**Redesigning a three-helix minibinder against a bacterial reductase-like domain, round by round**

The target is a bacterial protein containing an NADPH-dependent FMN reductase-like domain, and the sequence used may be only one domain of it. Proteins of this family generally use NADPH to reduce the flavin FMN. The binder is a minibinder of 65 residues. No laboratory measurement was made: both the structures and the effect of every mutation were computed, the effects being judged from a structure prediction model's confidence in the interface.

Target sequence: MKKLKKKLLIFTGSPRRNSNSTILAREAAKGARKAGAEVEIINLAELKVNPCLACNRCRRRGPGKCVQADDLQKIYPKLLTAEAIILAHPVYWFNINSQTKLFIDRWYAFGGNDYACFKGKKVGIILTYADKDVFSSGGVNALRSYEDIFNYLGAEIVNLVYTSTSEKGKVKKDSAILKEAFNLGQEIVS

Starting binder sequence: MIQLNTREVRYLMYLIVSTDVSTEEFEEAARLLKEAYRDIETHTEGEQADLRLAMHFVRRAERRA

This is the structural model for those sequences.
Amino acid sequence: MKKLKKKLLIFTGSPRRNSNSTILAREAAKGARKAGAEVEIINLAELKVNPCLACNRCRRRGPGKCVQADDLQKIYPKLLTAEAIILAHPVYWFNINSQTKLFIDRWYAFGGNDYACFKGKKVGIILTYADKDVFSSGGVNALRSYEDIFNYLGAEIVNLVYTSTSEKGKVKKDSAILKEAFNLGQEIVS
Amino acid sequence: MIQLNTREVRYLMYLIVSTDVSTEEFEEAARLLKEAYRDIETHTEGEQADLRLAMHFVRRAERRA
Repeated sequence: MKKLKKKLLIFTGSPRRNSNSTILAREAAKGARKAGAEVEIINLAELKVNPCLACNRCRRRGPGKCVQADDLQKIYPKLLTAEAIILAHPVYWFNINSQTKLFIDRWYAFGGNDYACFKGKKVGIILTYADKDVFSSGGVNALRSYEDIFNYLGAEIVNLVYTSTSEKGKVKKDSAILKEAFNLGQEIVS
Repeated sequence: MIQLNTREVRYLMYLIVSTDVSTEEFEEAARLLKEAYRDIETHTEGEQADLRLAMHFVRRAERRA
């Protein structure tokens, strides 16, 4: 008999270290670890990630085998095996922020076998924004993009956490949103 | 059977997340979205994506109520 820990990767896209979305991501990590998961938090803003060059060389090399020598080389193997992912970032300019979208564009490297590692993967989304609600901020556009992306990939969005914040660290004072993030972490690995 | 186009689904989603709507408006928006979702396969691919997203909003809002 073996006890298999589920692996959760949490990607944070904020360029600011203690941003609200990063704080919520850490709270989700606590929830997932309490549920017995192995959790790794990856700060996308600290990685050297080049844009996809649309060269298609990955098609002959295998899933996750982009030719570019950047930090994604060490991330691709982790994506192949993780059962769940969370994407946590601010809404910039009415959509997914550039750091996170740049990373997503590089998922093209998995297309050679029809994105098999994403099929059945559980997904959570954490968004923060300065405007009053998810519509006025454009967070709804980011969330609709994620719905299309993960439906195409065959992954399942299990829950969304989103909140208005007026300043860095504001979510630390919002026990309800912290609990939502914690619960997302528990749910996504259970 | 209710079919909602993209504009209708997005408007109803707005009502779900808005703090300016009455309980009655929220409940009617949720009802219409749920009915359309039960018949989701009769909708276009774009409308289906909108409805799947709308149901995430509905479920979250009902948990917070």

The site on the target combines a greasy surface with a ring of charges. Val134, Phe135, Val140 and Leu143 lie on or beside one helix, Leu160 and Tyr162 on a neighboring strand, and Ile157 and Val158 in a loop. Around them are the acidic residues Asp133, Glu147, Glu180 and Glu187, and the basic residues Lys132 and Arg144.

The starting binder met this site with two helices. From helix 1, Met13, Tyr14 and Val17 rested on the target's Phe135. From helix 3, Leu53, His56 and Phe57 covered the greasy patch, while Asp50 paired with the target's Arg144, Arg52 with Glu147, and Arg60 and Arg64 with Glu180. In each round, mutations were made together in the parent sequence, the best design so far.

The first round combined arginine 10 to tyrosine, valine 17 to threonine and glutamate 27 to arginine. In the binder, Arg10 only grazed the target's Phe135, Val17 lay against Val134 and Phe135, and Glu27 had no lasting contact. Here is what the three mutations did to this binder: by prediction, they raised its affinity, and the triple mutant became the parent sequence. Thr17 kept both of Val17's contacts, and the backbone of Gly46 now hydrogen-bonded to the target's Arg144. An aromatic residue may suit the surroundings of Phe135 better than a charged one, though the three changes were not separated.

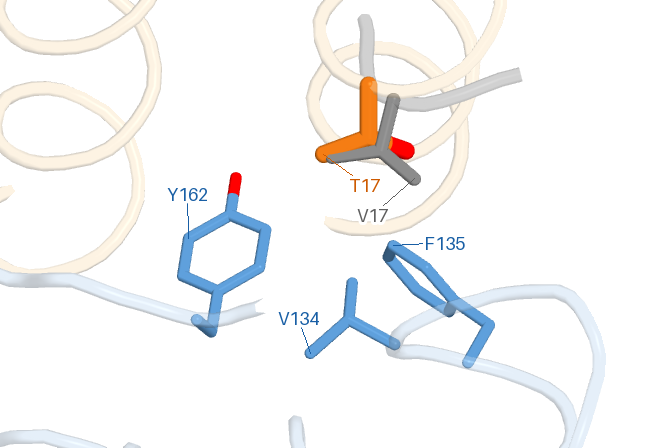
Valine 17 to threonine beside the target's Val134, Phe135 and Tyr162, with the old side chain in gray, the new one in orange and the target's residues in blue. Throughout, dashed lines are the polar contacts of just the one model drawn; only those that persist from model to model count as bonds in the text.

The second round brought tyrosine 14 to serine, arginine 60 to lysine and arginine 64 to phenylalanine. Tyr14 rested on the target's Phe135, Arg60 hydrogen-bonded to Tyr162 and paired with Glu180, and Arg64 also paired with Glu180. Under these mutations, predicted affinity for the target went down sharply, and the parent sequence was kept. Lys60 still reached Glu180, but Phe64 could offer it no charge, and the lost salt bridge is a likely part of the cost.

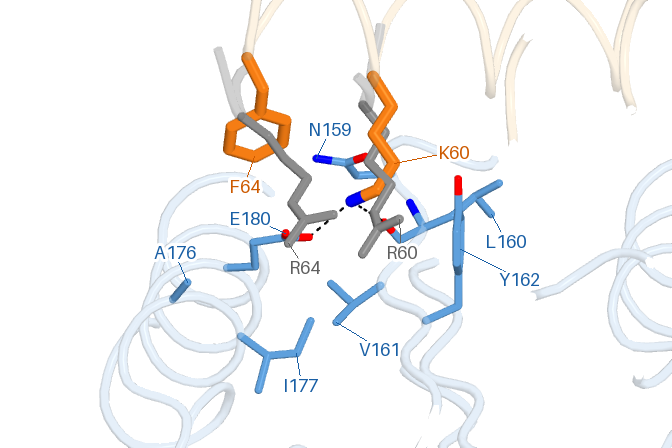
Arginine 60 to lysine and arginine 64 to phenylalanine, near the target's Leu160, Tyr162 and Glu180.

Next came tyrosine 11 to proline, alanine 49 to glycine and arginine 59 to lysine. Neither Tyr11 nor Arg59 held a lasting contact, and Ala49 only skimmed the target's Arg144, Glu147 and Asp148. Relative to the parent sequence, the trio strengthened the modelled association with the target, and it was carried forward. Gly49 still lightly touched Arg144 and Glu147, and Lys59 now brushed Val158. Contacts this small do not explain the gain.

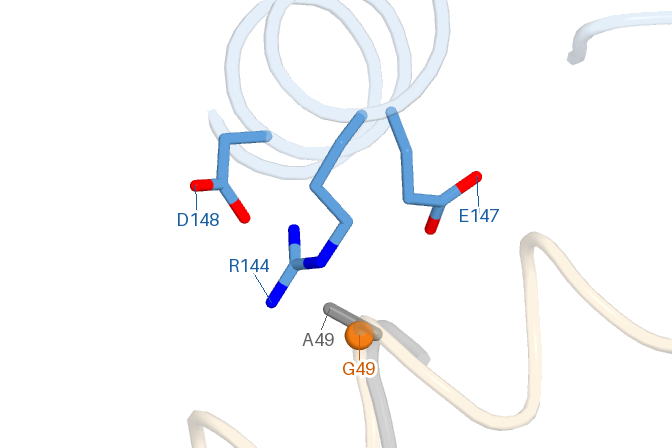
Alanine 49 to glycine, near the target's Arg144, Glu147 and Asp148.

The following round joined serine 18 to asparagine, at the end of helix 1, with aspartate 39 to serine in a loop and valine 58 to isoleucine in helix 3. None of the three original residues had a lasting contact with the target. Computed against the parent sequence, the outcome was positive for binding, and the new version became the parent. Asn18 now hydrogen-bonded to the target's Asp133, and the unchanged Lys59 formed a salt bridge with Glu187. A polar, uncharged side chain plausibly suits the acidic Asp133.

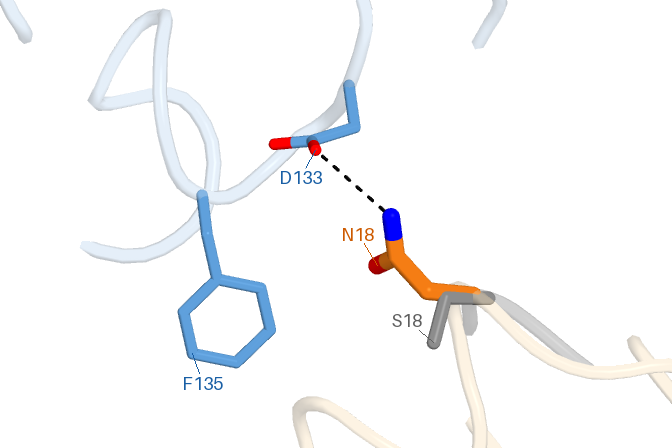
Serine 18 to asparagine, near the target's Asp133 and Phe135.

Three neighbors in helix 3 were then changed: glycine 46 to aspartate, glycine 49 to lysine and leucine 53 to histidine. Gly46 gave a backbone hydrogen bond to the target's Arg144, Gly49 made light contact there, and Leu53 lay against Leu143 and Arg144. Here is what the set did to this binder: it lowered predicted affinity by a large margin, so the parent sequence stood. The modelled complex was too uncertain for the new contacts to be read. Putting a more polar histidine where leucine met Leu143 may have contributed.

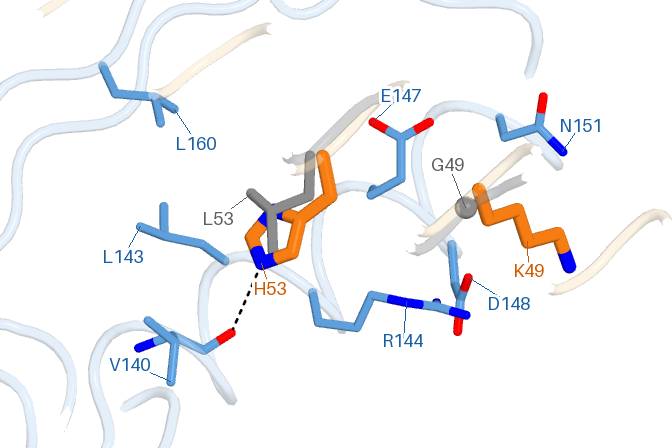
Leucine 53 to histidine and glycine 49 to lysine, near the target's Leu143, Arg144 and Glu147.

The next mutations were threonine 23 to isoleucine, glutamate 45 to proline and arginine 63 to lysine. Thr23 and Glu45 had no lasting contact, while Arg63 paired with the target's Glu187. Under this combination, predicted affinity for the target went down, and the parent sequence remained. Lys63 kept the salt bridge, as its like charge would allow, but Asn18 lost its hold on Asp133. The contacts do not show which mutation was responsible.

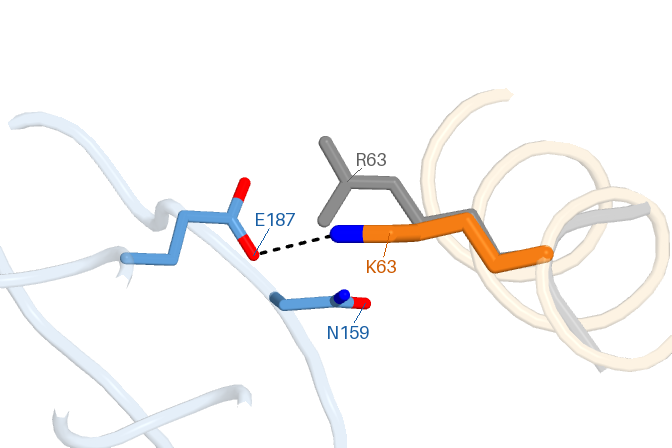
Arginine 63 to lysine, near the target's Asn159 and Glu187.

Histidine 56 to phenylalanine, phenylalanine 57 to leucine and arginine 63 to proline followed. His56 rested on the target's Ile157 and Leu160, Phe57 spanned Val140, Leu143, Leu160 and Tyr162, and Arg63 paired with Glu187. Relative to the parent sequence, the three greatly weakened the predicted association with the target, and they were dropped. Phe56 kept both of its predecessor's contacts, but Leu57 kept only Tyr162, and Pro63 touched nothing steadily. The smaller, non-aromatic leucine probably covered too little of the greasy patch.

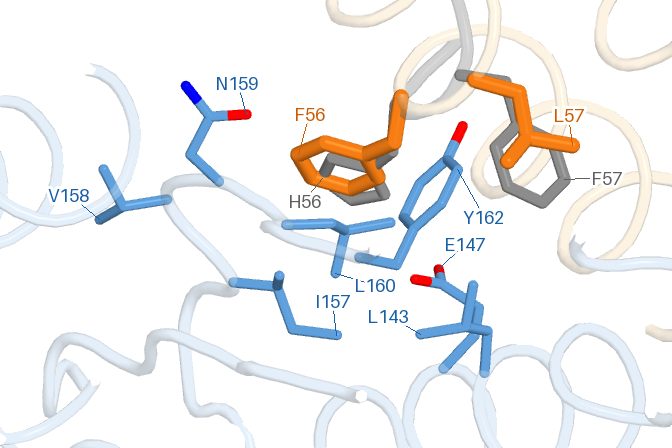
Phenylalanine 57 to leucine and histidine 56 to phenylalanine, near the target's Ile157, Leu160 and Tyr162.

Another round took glycine 49 to alanine, arginine 60 to histidine and arginine 63 to lysine. Gly49 made only light contact, Arg60 hydrogen-bonded to the backbone of the target's Tyr162 and paired with Glu180, and Arg63 paired with Glu187. Computed against the parent sequence, the outcome was negative for binding, and the parent was retained. Lys63 kept its salt bridge, whereas His60 had only a hydrogen bond to Glu180. Histidine usually carries less positive charge than arginine, which may be why.

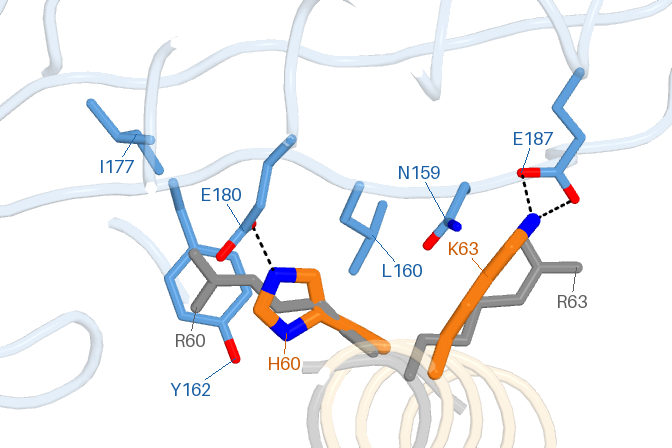
Arginine 60 to histidine and arginine 63 to lysine, near the target's Tyr162, Glu180 and Glu187.

Histidine 60 then returned in different company: histidine 56 to tyrosine, phenylalanine 57 to isoleucine and arginine 60 to histidine. The original residues covered the target's Ile157 and Leu160, the wider greasy patch, and Tyr162 with Glu180, respectively. Here is what the mutations did to this binder: they lowered its predicted affinity severely, and the parent sequence was unchanged. Tyr56 traded Leu160 for Glu147, and Ile57 merely grazed Leu160 and Tyr162. The loss of phenylalanine's broad aromatic face is a likely contributor.

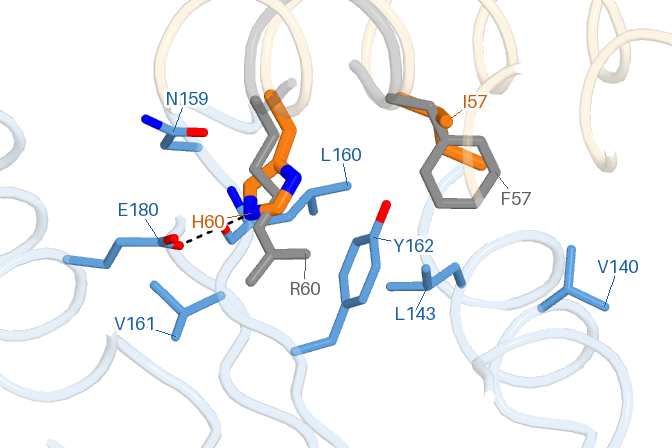
Arginine 60 to histidine and phenylalanine 57 to isoleucine, near the target's Leu143, Leu160, Tyr162 and Glu180.

Methionine 13 to valine was next tried with lysine 59 to arginine and arginine 60 to lysine. Met13 rested on the target's Phe135, Lys59 hydrogen-bonded to the backbone of Val158 and paired with Glu187, and Arg60 held Tyr162 and Glu180. Under these changes, predicted affinity for the target dropped steeply, and the parent sequence stayed. Val13 still met Phe135 and Lys60 still paired with Glu180, but Arg59 lost both of lysine's contacts. Since arginine carries the same charge, charge alone does not explain that loss.

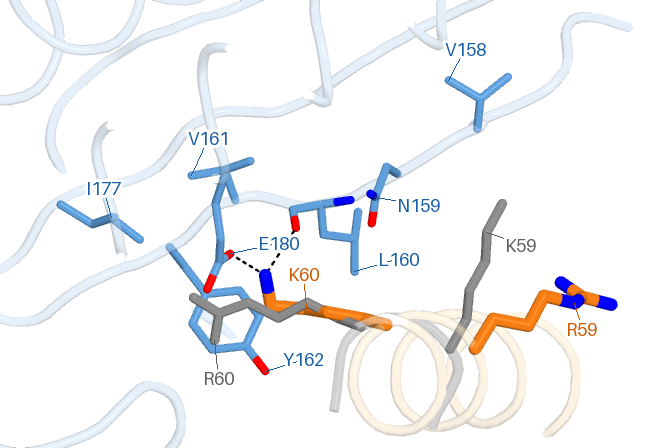
Arginine 60 to lysine and lysine 59 to arginine, near the target's Val158, Tyr162 and Glu180.

The next set was glutamine 3 to arginine, proline 11 to alanine and histidine 56 to arginine. Gln3 and Pro11 had no lasting contact, and His56 lay on the target's Ile157 and Leu160. Relative to the parent sequence, the set weakened the computed association with the target, and it was not kept. Arg56 retained both contacts and added a salt bridge with Glu147, while Asn18 let go of Asp133. The added contacts leave the poorer result unexplained.

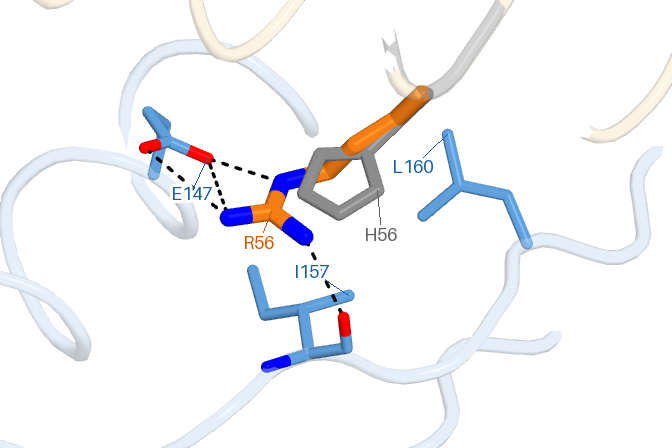
Histidine 56 to arginine, near the target's Glu147, Ile157 and Leu160.

Asparagine 18 to tyrosine, arginine 52 to tyrosine and arginine 63 to serine were then combined. Asn18 hydrogen-bonded to the target's Asp133, Arg52 paired with Glu147, and Arg63 paired with Glu187. Computed against the parent sequence, the outcome was strongly negative for binding, and the parent was kept. Tyr18 found no steady partner, Tyr52 only brushed Glu147, and Ser63 only brushed Asn159. Two positive charges facing acidic residues had gone, a probable part of the loss.

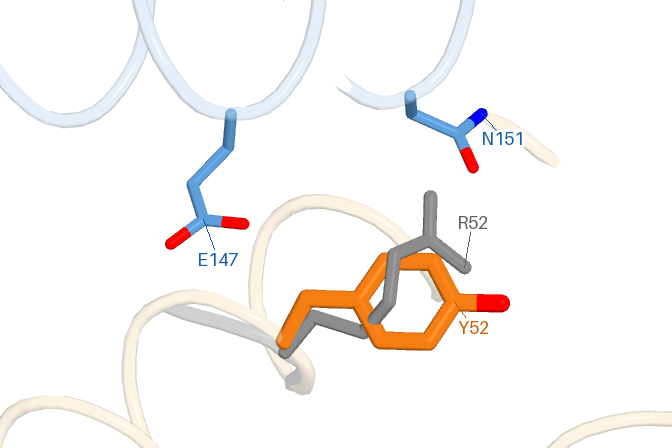
Arginine 52 to tyrosine, near the target's Glu147 and Asn151.

Methionine 13 to valine came back with tyrosine 14 to tryptophan and glycine 49 to aspartate. Met13 and Tyr14 both rested on the target's Phe135, and Gly49 lightly touched Arg144 and Glu147. Here is what the trio did to this binder: predicted affinity fell heavily, and the parent sequence remained. The model no longer placed the complex with enough certainty to read the new contacts, so they cannot explain the result.

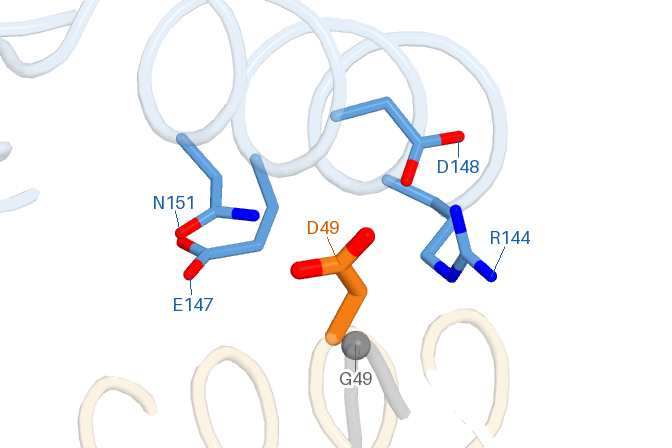
Glycine 49 to aspartate, near the target's Arg144, Glu147 and Asp148.

Helix 1 alone was altered next, by tyrosine 10 to phenylalanine, tyrosine 14 to glutamine and asparagine 18 to glutamate. Both tyrosines lay on the target's Phe135, and Asn18 bonded to Asp133. Under this trio, predicted affinity for the target went down, and the parent sequence was retained. Phe10 touched Phe135 only lightly, Gln14 stayed against it, and Met13 lost it. Glu18 now sat close to Asp133, and repulsion between the two negative charges may have contributed.

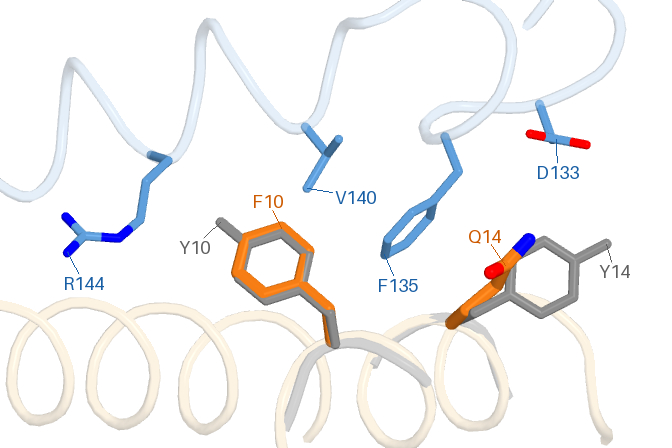
Tyrosine 10 to phenylalanine and tyrosine 14 to glutamine, near the target's Phe135, Val140 and Arg144.

The following mutations were methionine 13 to leucine, leucine 53 to isoleucine and arginine 64 to leucine. Met13 rested on the target's Phe135, Leu53 on Leu143 and Arg144, and Arg64 paired with Glu180. Relative to the parent sequence, they markedly weakened the predicted association with the target, and they were set aside. Ile53 kept its contacts and added Glu147, but Leu13 only grazed Phe135. Leu64 lost the salt bridge, as an uncharged side chain must, a likely part of the cost.

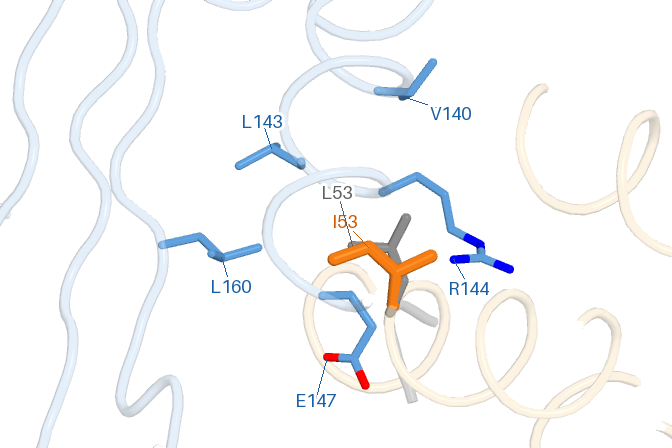
Leucine 53 to isoleucine, near the target's Leu143, Arg144 and Glu147.

Aspartate 50 to asparagine was tried with arginine 60 to lysine and arginine 64 to methionine. Asp50 paired with the target's Arg144, while Arg60 and Arg64 both paired with Glu180. Computed against the parent sequence, the outcome was negative for binding, and the parent stood. Asn50 replaced its salt bridge with a hydrogen bond, Lys60 kept its own, and Met64 lost the one to Glu180. The removal of two charged pairings plausibly mattered.

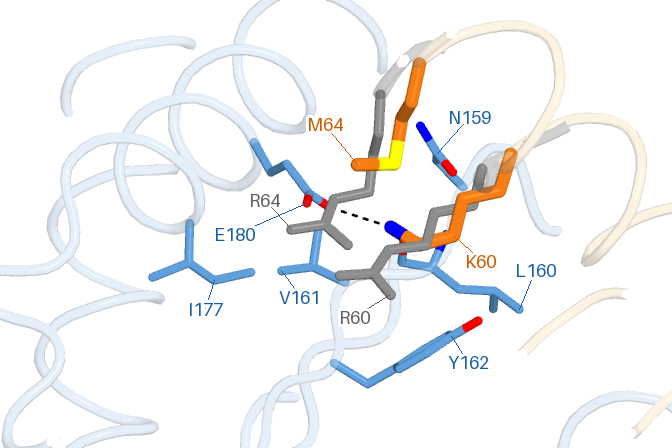
Arginine 60 to lysine and arginine 64 to methionine, near the target's Leu160, Tyr162 and Glu180.

Next were glycine 46 to asparagine, arginine 52 to histidine and arginine 64 to glutamate. Gly46 bonded to the target's Arg144 through its backbone, Arg52 paired with Glu147, and Arg64 with Glu180. Here is what they did to this binder: they lowered its predicted affinity, and the parent sequence was kept. Asn46 kept the backbone bond and added one from its side chain, but His52 lost its salt bridge. Glu64 placed a negative charge near Glu180, where repulsion is a likely penalty.

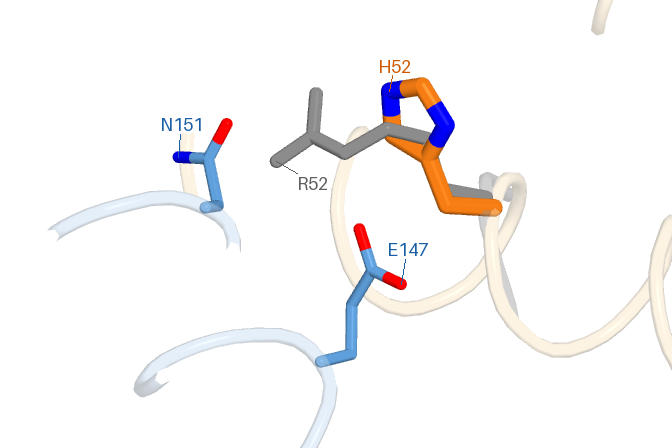
Arginine 52 to histidine, near the target's Glu147 and Asn151.

The last round joined tyrosine 10 to leucine, phenylalanine 57 to asparagine and arginine 60 to lysine. Tyr10 rested on the target's Phe135, Phe57 covered Val140, Leu143, Leu160 and Tyr162, and Arg60 held Tyr162 and Glu180. Under these mutations, predicted affinity for the target fell by a wide margin, and the parent sequence was left as it was. Leu10 barely met Phe135, and Asn57 kept only a hydrogen bond to Tyr162. A polar asparagine is probably a poor match for a greasy patch.

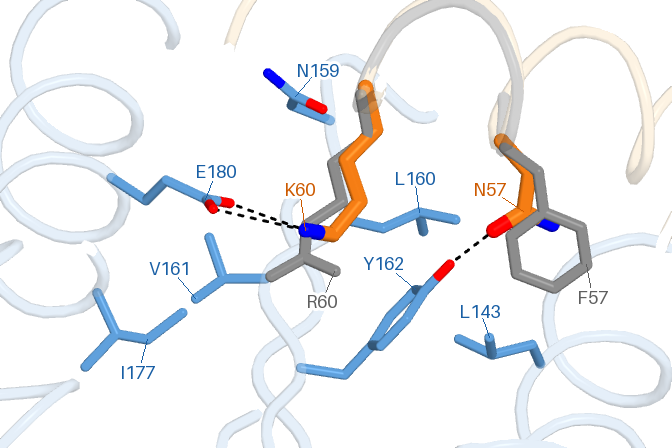
Arginine 60 to lysine and phenylalanine 57 to asparagine, near the target's Leu143, Leu160, Tyr162 and Glu180.

The best design overall was therefore the parent sequence established in the round that introduced Asn18. It was predicted to be far better than the starting binder, from which it differs at positions 10, 11, 17, 18, 27, 39, 49, 58 and 59.

Final binder sequence: MIQLNTREVYPLMYLITNTDVSTEEFREAARLLKEAYRSIETHTEGEQGDLRLAMHFIKRAERRA

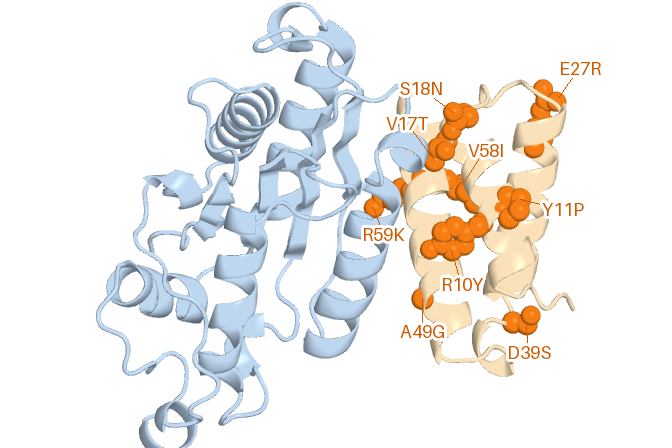
The whole final complex, with the target in pale blue, the binder in pale orange and the side chains that differ from the start as orange spheres.

Taken together, the predictions favor a binder that covers the target's greasy patch and answers its charges. Phe57 carries the center: leucine, isoleucine and asparagine there all lost contacts, each in a set that fared much worse. Leu53 and His56 flank it, and no substitute at either appeared in an improved design. On helix 1, the predictions favor Tyr10, Met13 and Tyr14 against the target's Phe135, with Thr17 beside them and the uncharged Asn18 facing Asp133.

Around the edge, charge should be matched. Arg52 suits Glu147, Asp50 suits Arg144, Lys59 and Arg63 suit Glu187, and Arg60 and Arg64 suit Glu180. Every substitute tried at 64 lost the salt bridge, and glutamate also brought like charges together. Keeping a charge was not always enough, however: lysine at 60 preserved its salt bridge each time, yet always belonged to a losing set. Glycine is favored at 46 and 49, though the contacts do not fully say why. What to avoid is a small or polar residue at 57, a negative charge near the target's acidic residues, and the loss of a basic residue that pairs with them. Because mutations were always made in groups, these lessons describe positions with some confidence, but single substitutions only tentatively.